# Substitutions in an antibody Fv against MntR

The target is the transcriptional regulator MntR from Bacillota.

Target sequence: MKLHASGEDYLETILVLQKKLGMVRSVDVARHMGVSKPSVCVAVNTLKDGGFITMDEDHFSHLSNVGRKVAEKIYERHCFFTE

Starting Fv, numbered sequentially along the heavy (H:) and light (L:) chains: VH: QVQLPESGPRLVKPSETLSLTCSVSGESMNGLLSWWTWIRQHPGKGLEWIGNIIPIGTALYSPSLKTRLTISIDTSKNQFYLRLNSATAADTAVYYCARRSPRFSDEGYFGNVIDVWGQGTTVTVSS VL: DIVMTQSPLSLPVTPGEPASISCRSSQSLLRSNGNTNLDWYLQKPGQSPQLLIYLVSNRFSGVPDRFSGSGSGTYFTLKISRVEAEDVGVYYCMQSSGNLYTFGQGTKVEIK

Predicted starting complex, target first:
């Protein structure tokens, strides 16, 4: 069980999917990560309350300014170590 | 088990800078989702949030202290810091460091809580 | 800014009896995601605060089930079904909005 790695994975996934799809819904995240949509909703709500995600009235998930910096740092770590 | 000892001078003269260090042990600060937090408690009074910082270096400050306050972090030393400029007697308090992090449950992430508090250090601002 | 107001500020109790503490916010704490970020902390004499209840009604790990939280919107309650001597201390409600935190002024619970 990876408590904080799994939360970081959600942020990185939203970053990647935003670049690919432009707009990100919970179902897109669920499909990408291979987890249930209810699990995504709980995680996204927790990350919103933590200040990393915002959600618009059409239920698209967006990274906050802080969330983007975190997601970019996680992405950088993965690109660095996979090369 | 995570521990958060606070350290720094216990007596500060008015107009000088109050500086404290929180040393984090039992866990690395490499996780990017925790807000490392300063909270204070004035004599005979309640808790007041001062500010917090995330390991990527972004800090948020209480509006009432923002103009005098700097919070910084050094993840290589597993430490974060409080600097409060232009101290007055009103800054006399017990200062706590704390961690606010998302909780995990079997169904996923669930809530953000202040789950670890330091023991507190008393700082007195007087002539 | 959100103001958190607790009542009563002082609560003398008899062991074995119930106790109730209220917390009122100056504006609704219900967020658009359906969460209400209202937590309760206990500071026992000479100790640092400790978490009791988060998200209105969820007991933190190790917290006895005699503690319960309830409420919505602007009004919240912490109840102790049967007070024990170890329950003395100052109880604080706290709201968080993103990462901006506001505490109530505290309720001192002591054995009368």
């Amino acid at each position: 069980m990876k408590l904080h790695a799994s939360g970081e994975d959600y942020l990185e996934t939203i970053l990647v999917l935003q670049k690919k799809l432009g707009m990100v819904r919970s179902v897109d995240v669920a499909r990408h990560m291979g987890v249930s949509k209810p699990s995504v909703c709980v995680a996204v709500n927790t990350l919103k309350d933590g200040g990393f995600i915002t959600m618009d009235e059409d239920h698209f998930s967006h990274l906050s300014n802080v969330g983007r910096k975190v997601a970019e740092k996680i992405y950088e770590r993965h690109c660095f170590f996979t090369e | 088990q995570v521990q958060l000892p606070e350290s720094g001078p216990r007596l500060v003269k008015p107009s000088e800078t109050l500086s404290l260090t929180c040393s984090v042990s039992g866990e690395s600060m490499n996780g990017l989702l925790s807000w490392w937090t300063w909270i204070r408690q004035h004599p005979g009074k309640g808790l007041e949030w001062i500010g917090n910082i995330i390991p990527i270096g972004t800090a948020l400050y209480s509006p009432s202290l923002k103009t005098r306050l700097t919070i910084s972090i050094d993840t290589s030393k597993n430490q974060f810091y409080l600097r409060l400029n232009s101290a007055t007697a009103a800054d006399t308090a017990v200062y706590y460091c704390a961690r606010r992090s998302p909780r995990f449950s079997d169904e996923g992430y669930f809530g953000n809580v202040i789950d670890v508090w330091g023991q507190g250090t008393t700082v007195t601002v007087s002539s | 800014d959100i103001v958190m107001t607790q009542s009563p500020l002082s609560l003398p109790v008899t062991p074995g009896e119930p106790a109730s503490i209220s917390c009122r916010s100056s504006q609704s704490l219900l967020r658009s995601n359906g969460n209400t970020n209202l937590d309760w902390y206990l500071q026992k004499p000479g100790q640092s605060p400790q978490l009791l209840i988060y998200l209105v009604s969820n007991r933190f790990s190790g917290v006895p089930d005699r503690f319960s939280g309830s409420g919505s919107g602007t009004y919240f309650t912490l109840k102790i079904s049967r007070v024990e001597a170890e329950d003395v201390g100052v109880y604080y409600c706290m709201q968080s909005s993103g990462n901006l935190y506001t505490f109530g002024q505290g309720t001192k619970v002591e054995i009368k």

Nothing here is measured experimentally: all structures and binding effects are computational predictions.

Round 1. The substitution is aspartate in place of L:Asn33, a CDR-L1 residue that packs against target Asn45 and Lys48 and hydrogen bonds to Asp49 and the Asn45 backbone. Applied to this binder, it yields a predicted equivalent of the starting sequence, which remains the working design. The aspartate keeps only the packing on Asn45. A carboxylate cannot donate hydrogen bonds as the amide does, yet their loss has no clear cost, perhaps because neighboring light-chain residues also hold target Asp49.

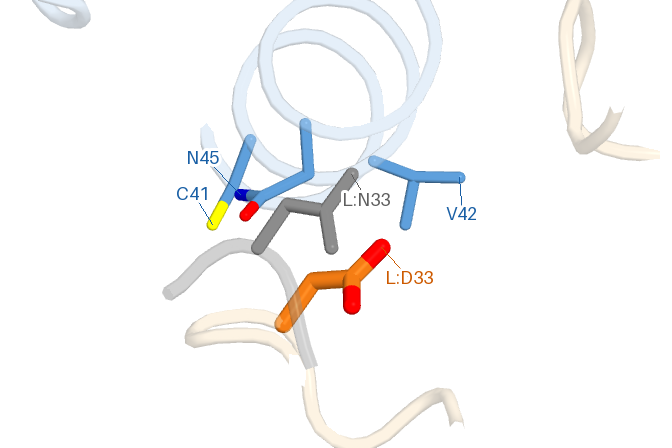
Aspartate in place of L:Asn33 near target Cys41, Val42 and Asn45, with the old binder laid onto the new pose (old side chain gray, new one orange, target residues blue). These views use one predicted model apiece and draw its polar contacts as dashes; the text goes by what most predictions agree on, which may be fewer bonds.

Round 2. Alanine goes in place of L:Ser96, which lies in CDR-L3 and has no persistent contact with the target. With this substitution applied, predicted binding is enhanced, and the variant becomes the working design. The alanine does not reach the target either, so contacts do not explain the gain. Removing the hydroxyl may help the loop settle against the rest of the Fv.

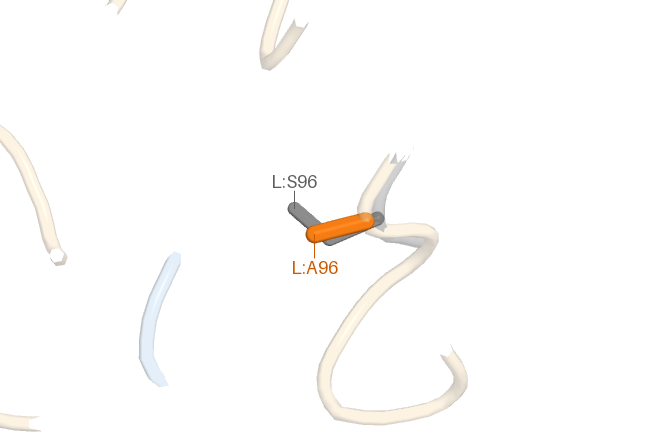
Alanine in place of L:Ser96, with no target residue close enough to be drawn.

Round 3. This round pairs valine in place of H:Ile54 with alanine in place of H:Gly111. The isoleucine, in CDR-H2, rests on target Val66, while the glycine, in CDR-H3, only grazes Thr46. The thing to know about the pair is that it leaves the modelled interaction about as strong as before, so it is not kept. The valine packs on target Phe52 instead, and the alanine still only grazes Thr46. H:Phe110 picks up Thr46 as H:Tyr109 lets go of Ser6, Tyr10 and Ala43. These shifts may offset one another, though the two substitutions cannot be judged separately.

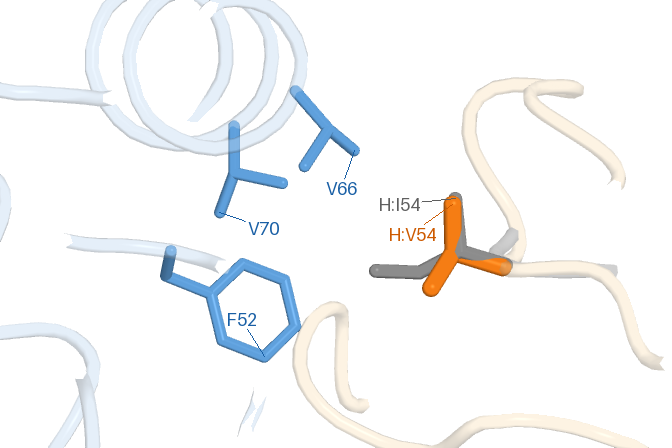
Valine in place of H:Ile54, with target Phe52, Val66 and Val70.

Round 4. Tryptophan in place of H:Ile54 comes with glutamine in place of L:Asn33. The isoleucine packs on target Val66, and the asparagine engages Asn45, Lys48 and Asp49. Bottom line on the pair: far poorer predicted binding, and the working design stands. The variant has no reliable bound arrangement from which to read contacts. An indole may be too large for the space beside target Val66, but the longer glutamine could also contribute.

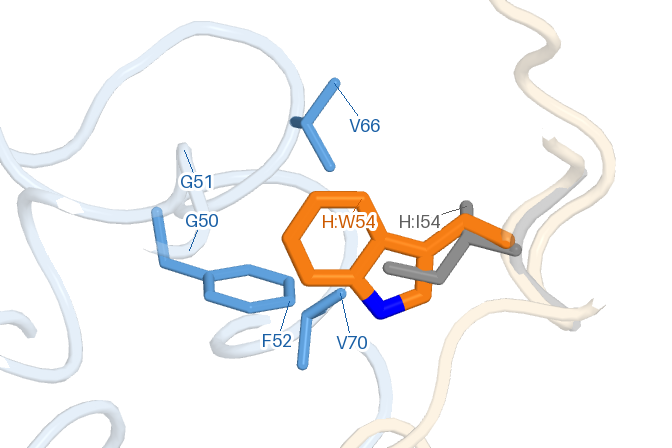
Tryptophan in place of H:Ile54, laid onto the earlier design's pose, with target Gly50, Gly51, Phe52, Val66 and Val70.

Round 5. Proline goes in place of H:Ser34, a CDR-H1 residue with no lasting target contact. This substitution yields a binder predicted to be much looser, and it is dropped. The complex cannot be modelled with confidence. Proline restricts the backbone and removes its amide hydrogen, which could distort the loop and displace the flanking H:Leu33 and H:Trp35, both of which bear on the target.

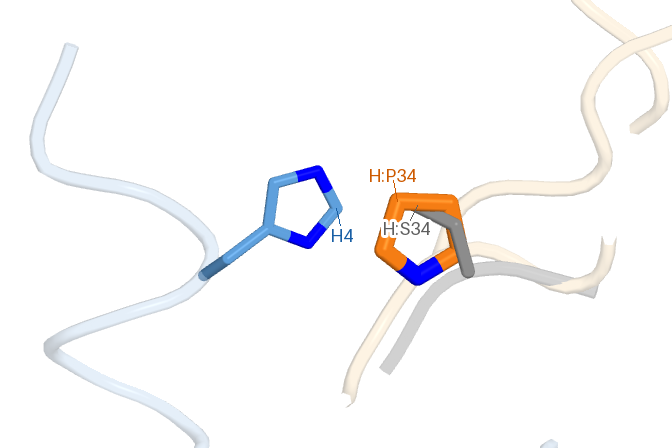
Proline in place of H:Ser34, laid onto the earlier design's pose, with target His4.

Round 6. The substitution is leucine in place of H:Tyr109, whose ring projects from CDR-H3 onto target Ser6, Tyr10, Ala43 and Thr46. With it applied, binding is presumably enhanced according to the prediction, and the leucine joins the working design. It packs on target Gly7, Ala43, Thr46 and Leu47, and its backbone hydrogen bonds to Thr46. H:Phe110 gains packing on Val42, while H:Leu32 loses its packing on Glu8. A compact, branched hydrocarbon probably fits this largely nonpolar patch between helices more closely than the long phenol does.

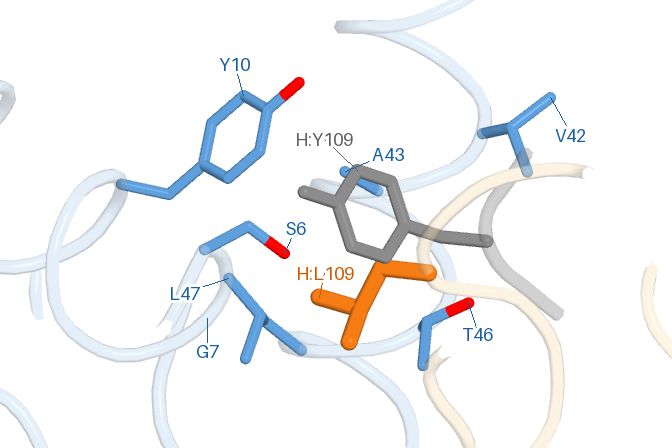
Leucine in place of H:Tyr109, with target Ser6, Gly7, Tyr10, Val42, Ala43, Thr46 and Leu47.

Round 7. Asparagine goes in place of L:Gly98, a CDR-L3 residue that makes no regular contact with the target. The substitution leaves the predicted strength of the interaction essentially alone, and the working design keeps its glycine. The asparagine also stays off the target, and H:Trp35 loses its packing on Phe52. The loop appears to have room for a polar side chain here without drawing any benefit from it.

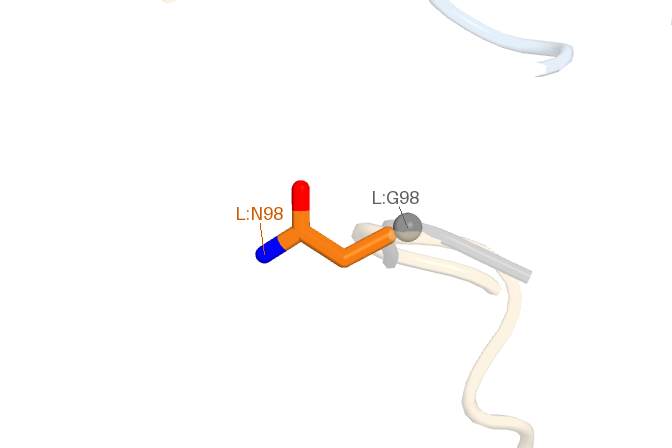
Asparagine in place of L:Gly98, with no target residue near enough to show.

Round 8. Glutamate goes in place of H:Thr58, which leans from CDR-H2 onto target Val66. Bottom line: predicted binding is about the same, and the threonine stays. The glutamate preserves the Val66 packing and adds a salt bridge to target Lys69. A charge pair at an exposed edge often gains little, because both partners give up water and freedom of motion, and that may be the case here.

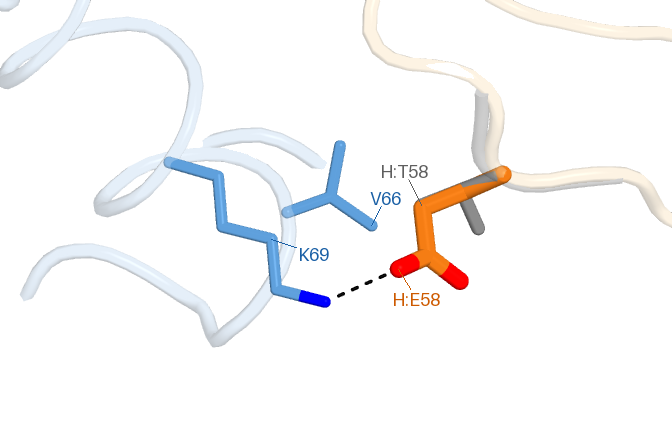
Glutamate in place of H:Thr58, with target Val66 and Lys69.

Round 9. Methionine in place of H:Asn112 is combined with asparagine in place of L:Gly98. The old CDR-H3 asparagine hydrogen bonds to the backbone of target Thr46, and the glycine has no stable contact. Together they yield a tighter predicted binder, and both enter the working design. The methionine lies across target Thr46, Asp49 and Gly50, while L:Asn98 remains out of contact. L:Ser32 gains a hydrogen bond to the Met55 backbone, and L:Asn35 gains packing on Asp49. Since L:Asn98 alone changed little in round 7, the methionine is the likelier source, though the two may cooperate. Its flexible, nonpolar chain plausibly covers the end of this target helix better than a short amide.

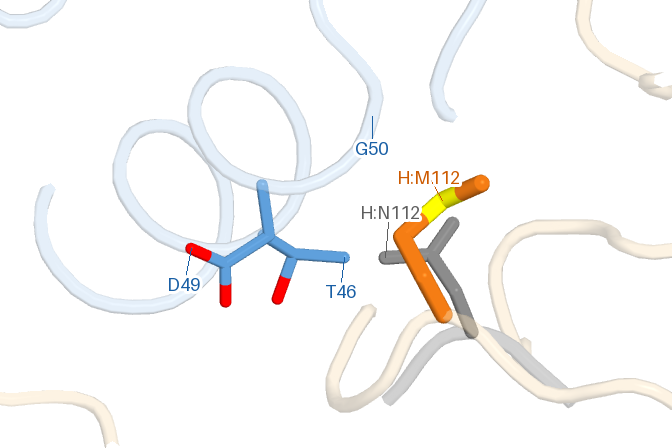
Methionine in place of H:Asn112, with target Thr46, Asp49 and Gly50.

Round 10. Tyrosine goes in place of H:Leu32, and aspartate in place of H:Leu109. The first leucine, in CDR-H1, packs on target Val70, Lys73 and Arg77 and bonds through its backbone to Glu8. The second packs on Gly7, Ala43 and Leu47, with a backbone bond to Thr46. With the pair applied, predicted binding is sharply reduced, and both leucines stay. The tyrosine keeps the old contacts and adds Ile74, whereas the aspartate disengages. H:Phe104 loses target Ala5, and L:Arg31 and L:Ser32 lose Met55. The cost of putting a charge against a nonpolar patch makes the aspartate the main suspect, although neither substitution is tested alone.

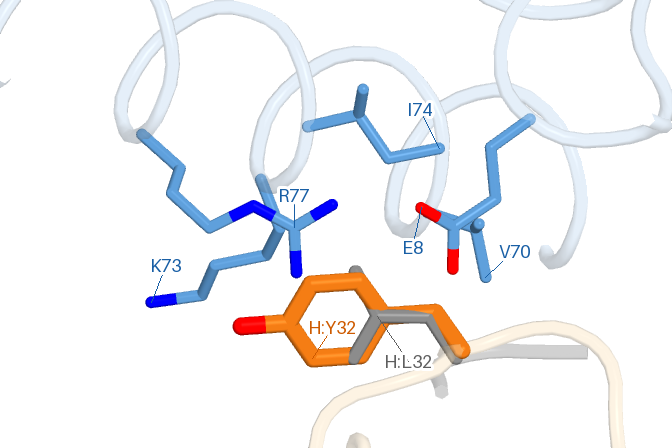
Tyrosine in place of H:Leu32, with target Glu8, Val70, Lys73, Ile74 and Arg77.

Round 11. The substitution is valine in place of H:Gly31, a CDR-H1 residue that just brushes target Glu8. It weakens the modelled interaction and is set aside. The valine comes no more firmly onto Glu8. Across the interface, L:Arg31, L:Ser32 and L:Asn33 all lose target Met55, although L:Asn33 gains packing on Lys48. Local contacts offer no explanation, but a branched residue may disfavor a backbone shape that glycine allows and so shift the whole Fv.

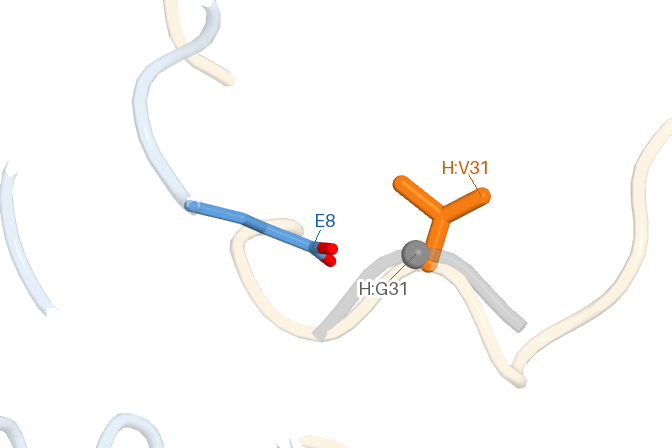
Valine in place of H:Gly31, with target Glu8.

Round 12. Glycine in place of H:Glu107 accompanies serine in place of L:Asn37. The glutamate, in CDR-H3, has no sustained target contact, while the CDR-L1 asparagine packs on and hydrogen bonds to target Asp49. Bottom line on the pair: computed binding is largely unaffected, and neither is carried forward. The glycine stays clear of the target, and the shorter serine scarcely reaches Asp49. As in round 1, that carboxylate seems able to spare a partner, unless the glycine is compensating for the loss.

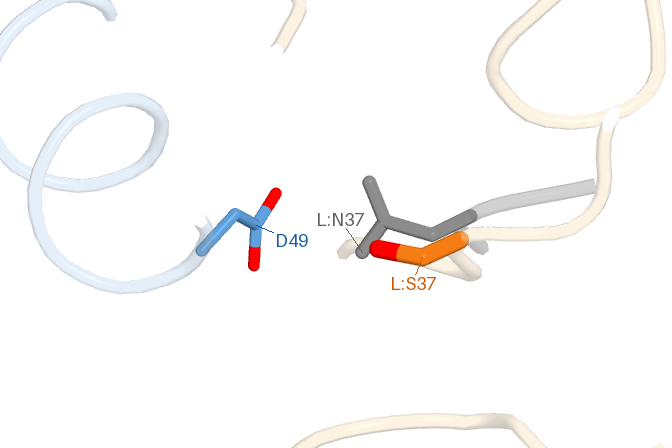
Serine in place of L:Asn37, with target Asp49.

Round 13. Alanine goes in place of H:Gly31, which skims target Glu8, and phenylalanine in place of H:Ile54, which now packs on Phe52 and Val66. The pair yields a far looser predicted binder and is discarded. The alanine only skims Glu8, and the phenylalanine adds Val70 to the isoleucine's contacts. H:Ile56 moves from Val70 to Val66, and H:Leu32 loses its backbone bond to Glu8 and its packing on Arg77. The ring may crowd its neighbors out of position, consistent with round 4. Round 11 makes a side chain at H:31 suspect as well, so the cause stays unresolved.

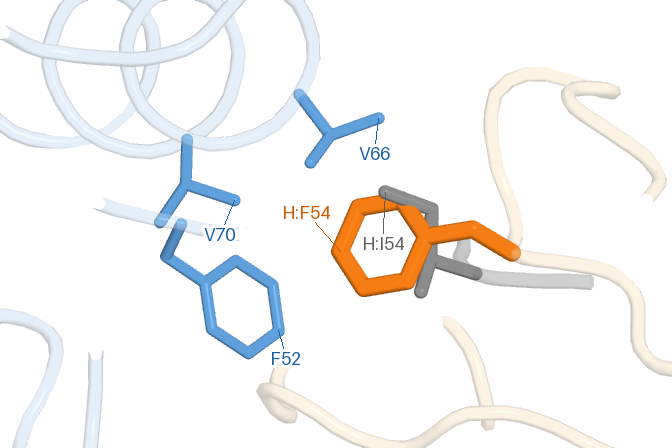
Phenylalanine in place of H:Ile54, with target Phe52, Val66 and Val70.

Round 14. Asparagine goes in place of L:Ser32, a CDR-L1 residue that hydrogen bonds to the backbone of target Met55. With this substitution applied, binding is expected to be maintained, and the working design retains serine. The asparagine bonds to the same backbone. Either small polar residue seems able to serve this target loop.

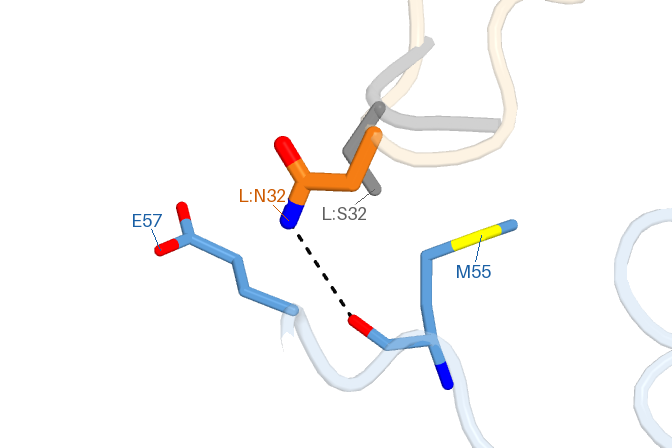
Asparagine in place of L:Ser32, with target Met55 and Glu57.

Round 15. Tryptophan goes in place of H:Arg100, a CDR-H3 residue in only marginal contact with target Asp49. The thing to know is that it weakens the predicted interaction, so the arginine stays. The tryptophan hardly meets the target, grazing Gly50. H:Trp35 gains packing on Val66 and L:Asn33 a hydrogen bond to Asn45, but H:Phe104 loses Ala5, and L:Arg31 and L:Ser32 lose Met55. The bulky ring may disturb the arrangement of the loops, and removing a positive charge near target Asp49 could add to the cost.

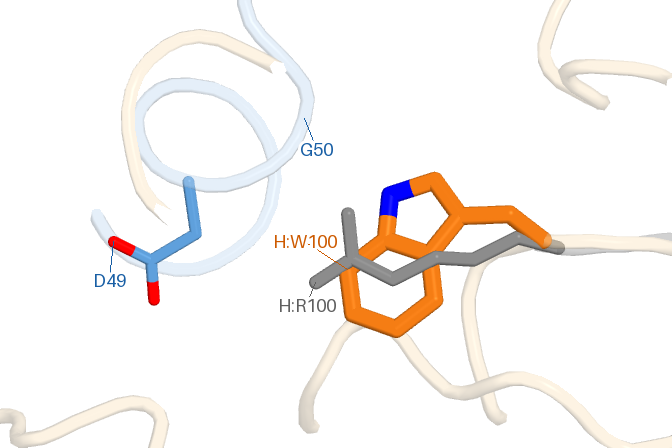
Tryptophan in place of H:Arg100, with target Asp49 and Gly50.

Round 16. The substitution is alanine in place of H:Gly111, whose backbone now hydrogen bonds to target Thr46. Bottom line: poorer predicted binding, and the glycine is retained. The alanine makes only glancing contact with Thr46. H:Phe110 takes up a backbone bond to that residue and H:Trp35 gains Val66, but H:Leu109 loses its Thr46 bond and its Gly7 packing, and H:Phe104 loses Ala5. The added methyl probably unseats CDR-H3. Its tolerance in round 3, alongside H:Val54, may reflect a loop in which the glycine was not yet bonded to the target.

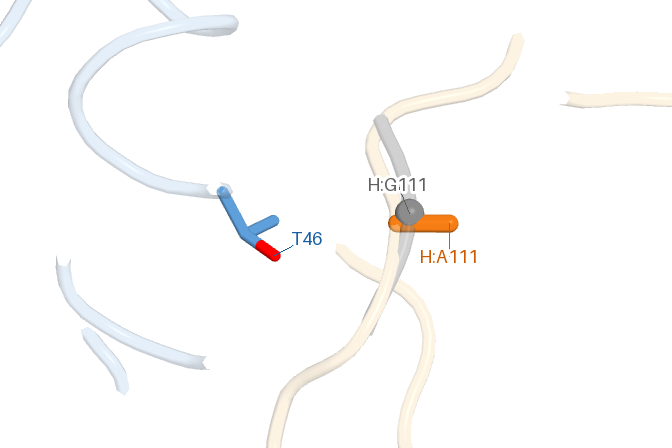
Alanine in place of H:Gly111, with target Thr46.

The best design overall is the one from round 9, carrying L:Ala96, L:Asn98, H:Leu109 and H:Met112. It is predicted to bind far better than the starting Fv, with a confidently modelled interface.

Final sequence: VH: QVQLPESGPRLVKPSETLSLTCSVSGESMNGLLSWWTWIRQHPGKGLEWIGNIIPIGTALYSPSLKTRLTISIDTSKNQFYLRLNSATAADTAVYYCARRSPRFSDEGLFGMVIDVWGQGTTVTVSS VL: DIVMTQSPLSLPVTPGEPASISCRSSQSLLRSNGNTNLDWYLQKPGQSPQLLIYLVSNRFSGVPDRFSGSGSGTYFTLKISRVEAEDVGVYYCMQASNNLYTFGQGTKVEIK

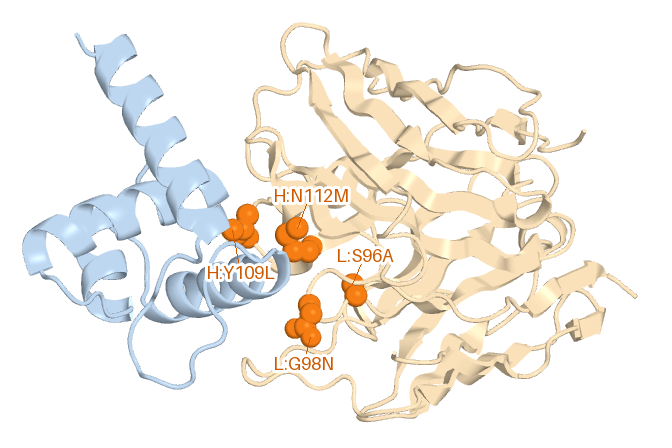
The whole final complex, with the target pale blue, the binder pale orange and the side chains that differ from the start as orange spheres.

Against MntR, the predictions favor nonpolar CDR-H3 side chains along the target helix bearing Thr46: leucine at H:109 against Gly7, Ala43 and Leu47, and probably methionine at H:112 over Thr46, Asp49 and Gly50. Between them, H:Phe110 rests on Val42, and glycine at H:111 lets the backbone bond to Thr46. The target surface formed by Phe52, Val66 and Val70 is covered by H:Leu32, H:Leu33, H:Trp35, H:Ile54 and H:Ile56, with a modest aliphatic side chain preferred at H:54.

On the light chain, the modelled interface surrounds target Asp49 with L:Arg31 and the asparagines at L:33, L:35 and L:37, though not every hydrogen bond there appears necessary. Serine or asparagine suits L:32, and alanine is favored over serine at L:96 despite making no contact. A salt bridge from H:58 to target Lys69 brings no clear predicted gain.

The predictions argue against proline at H:34, tryptophan at H:100, valine at H:31 and alanine at H:111 once that backbone engages the target. Aromatic rings at H:54 and aspartate at H:109 also look best avoided, although that evidence comes only from paired substitutions.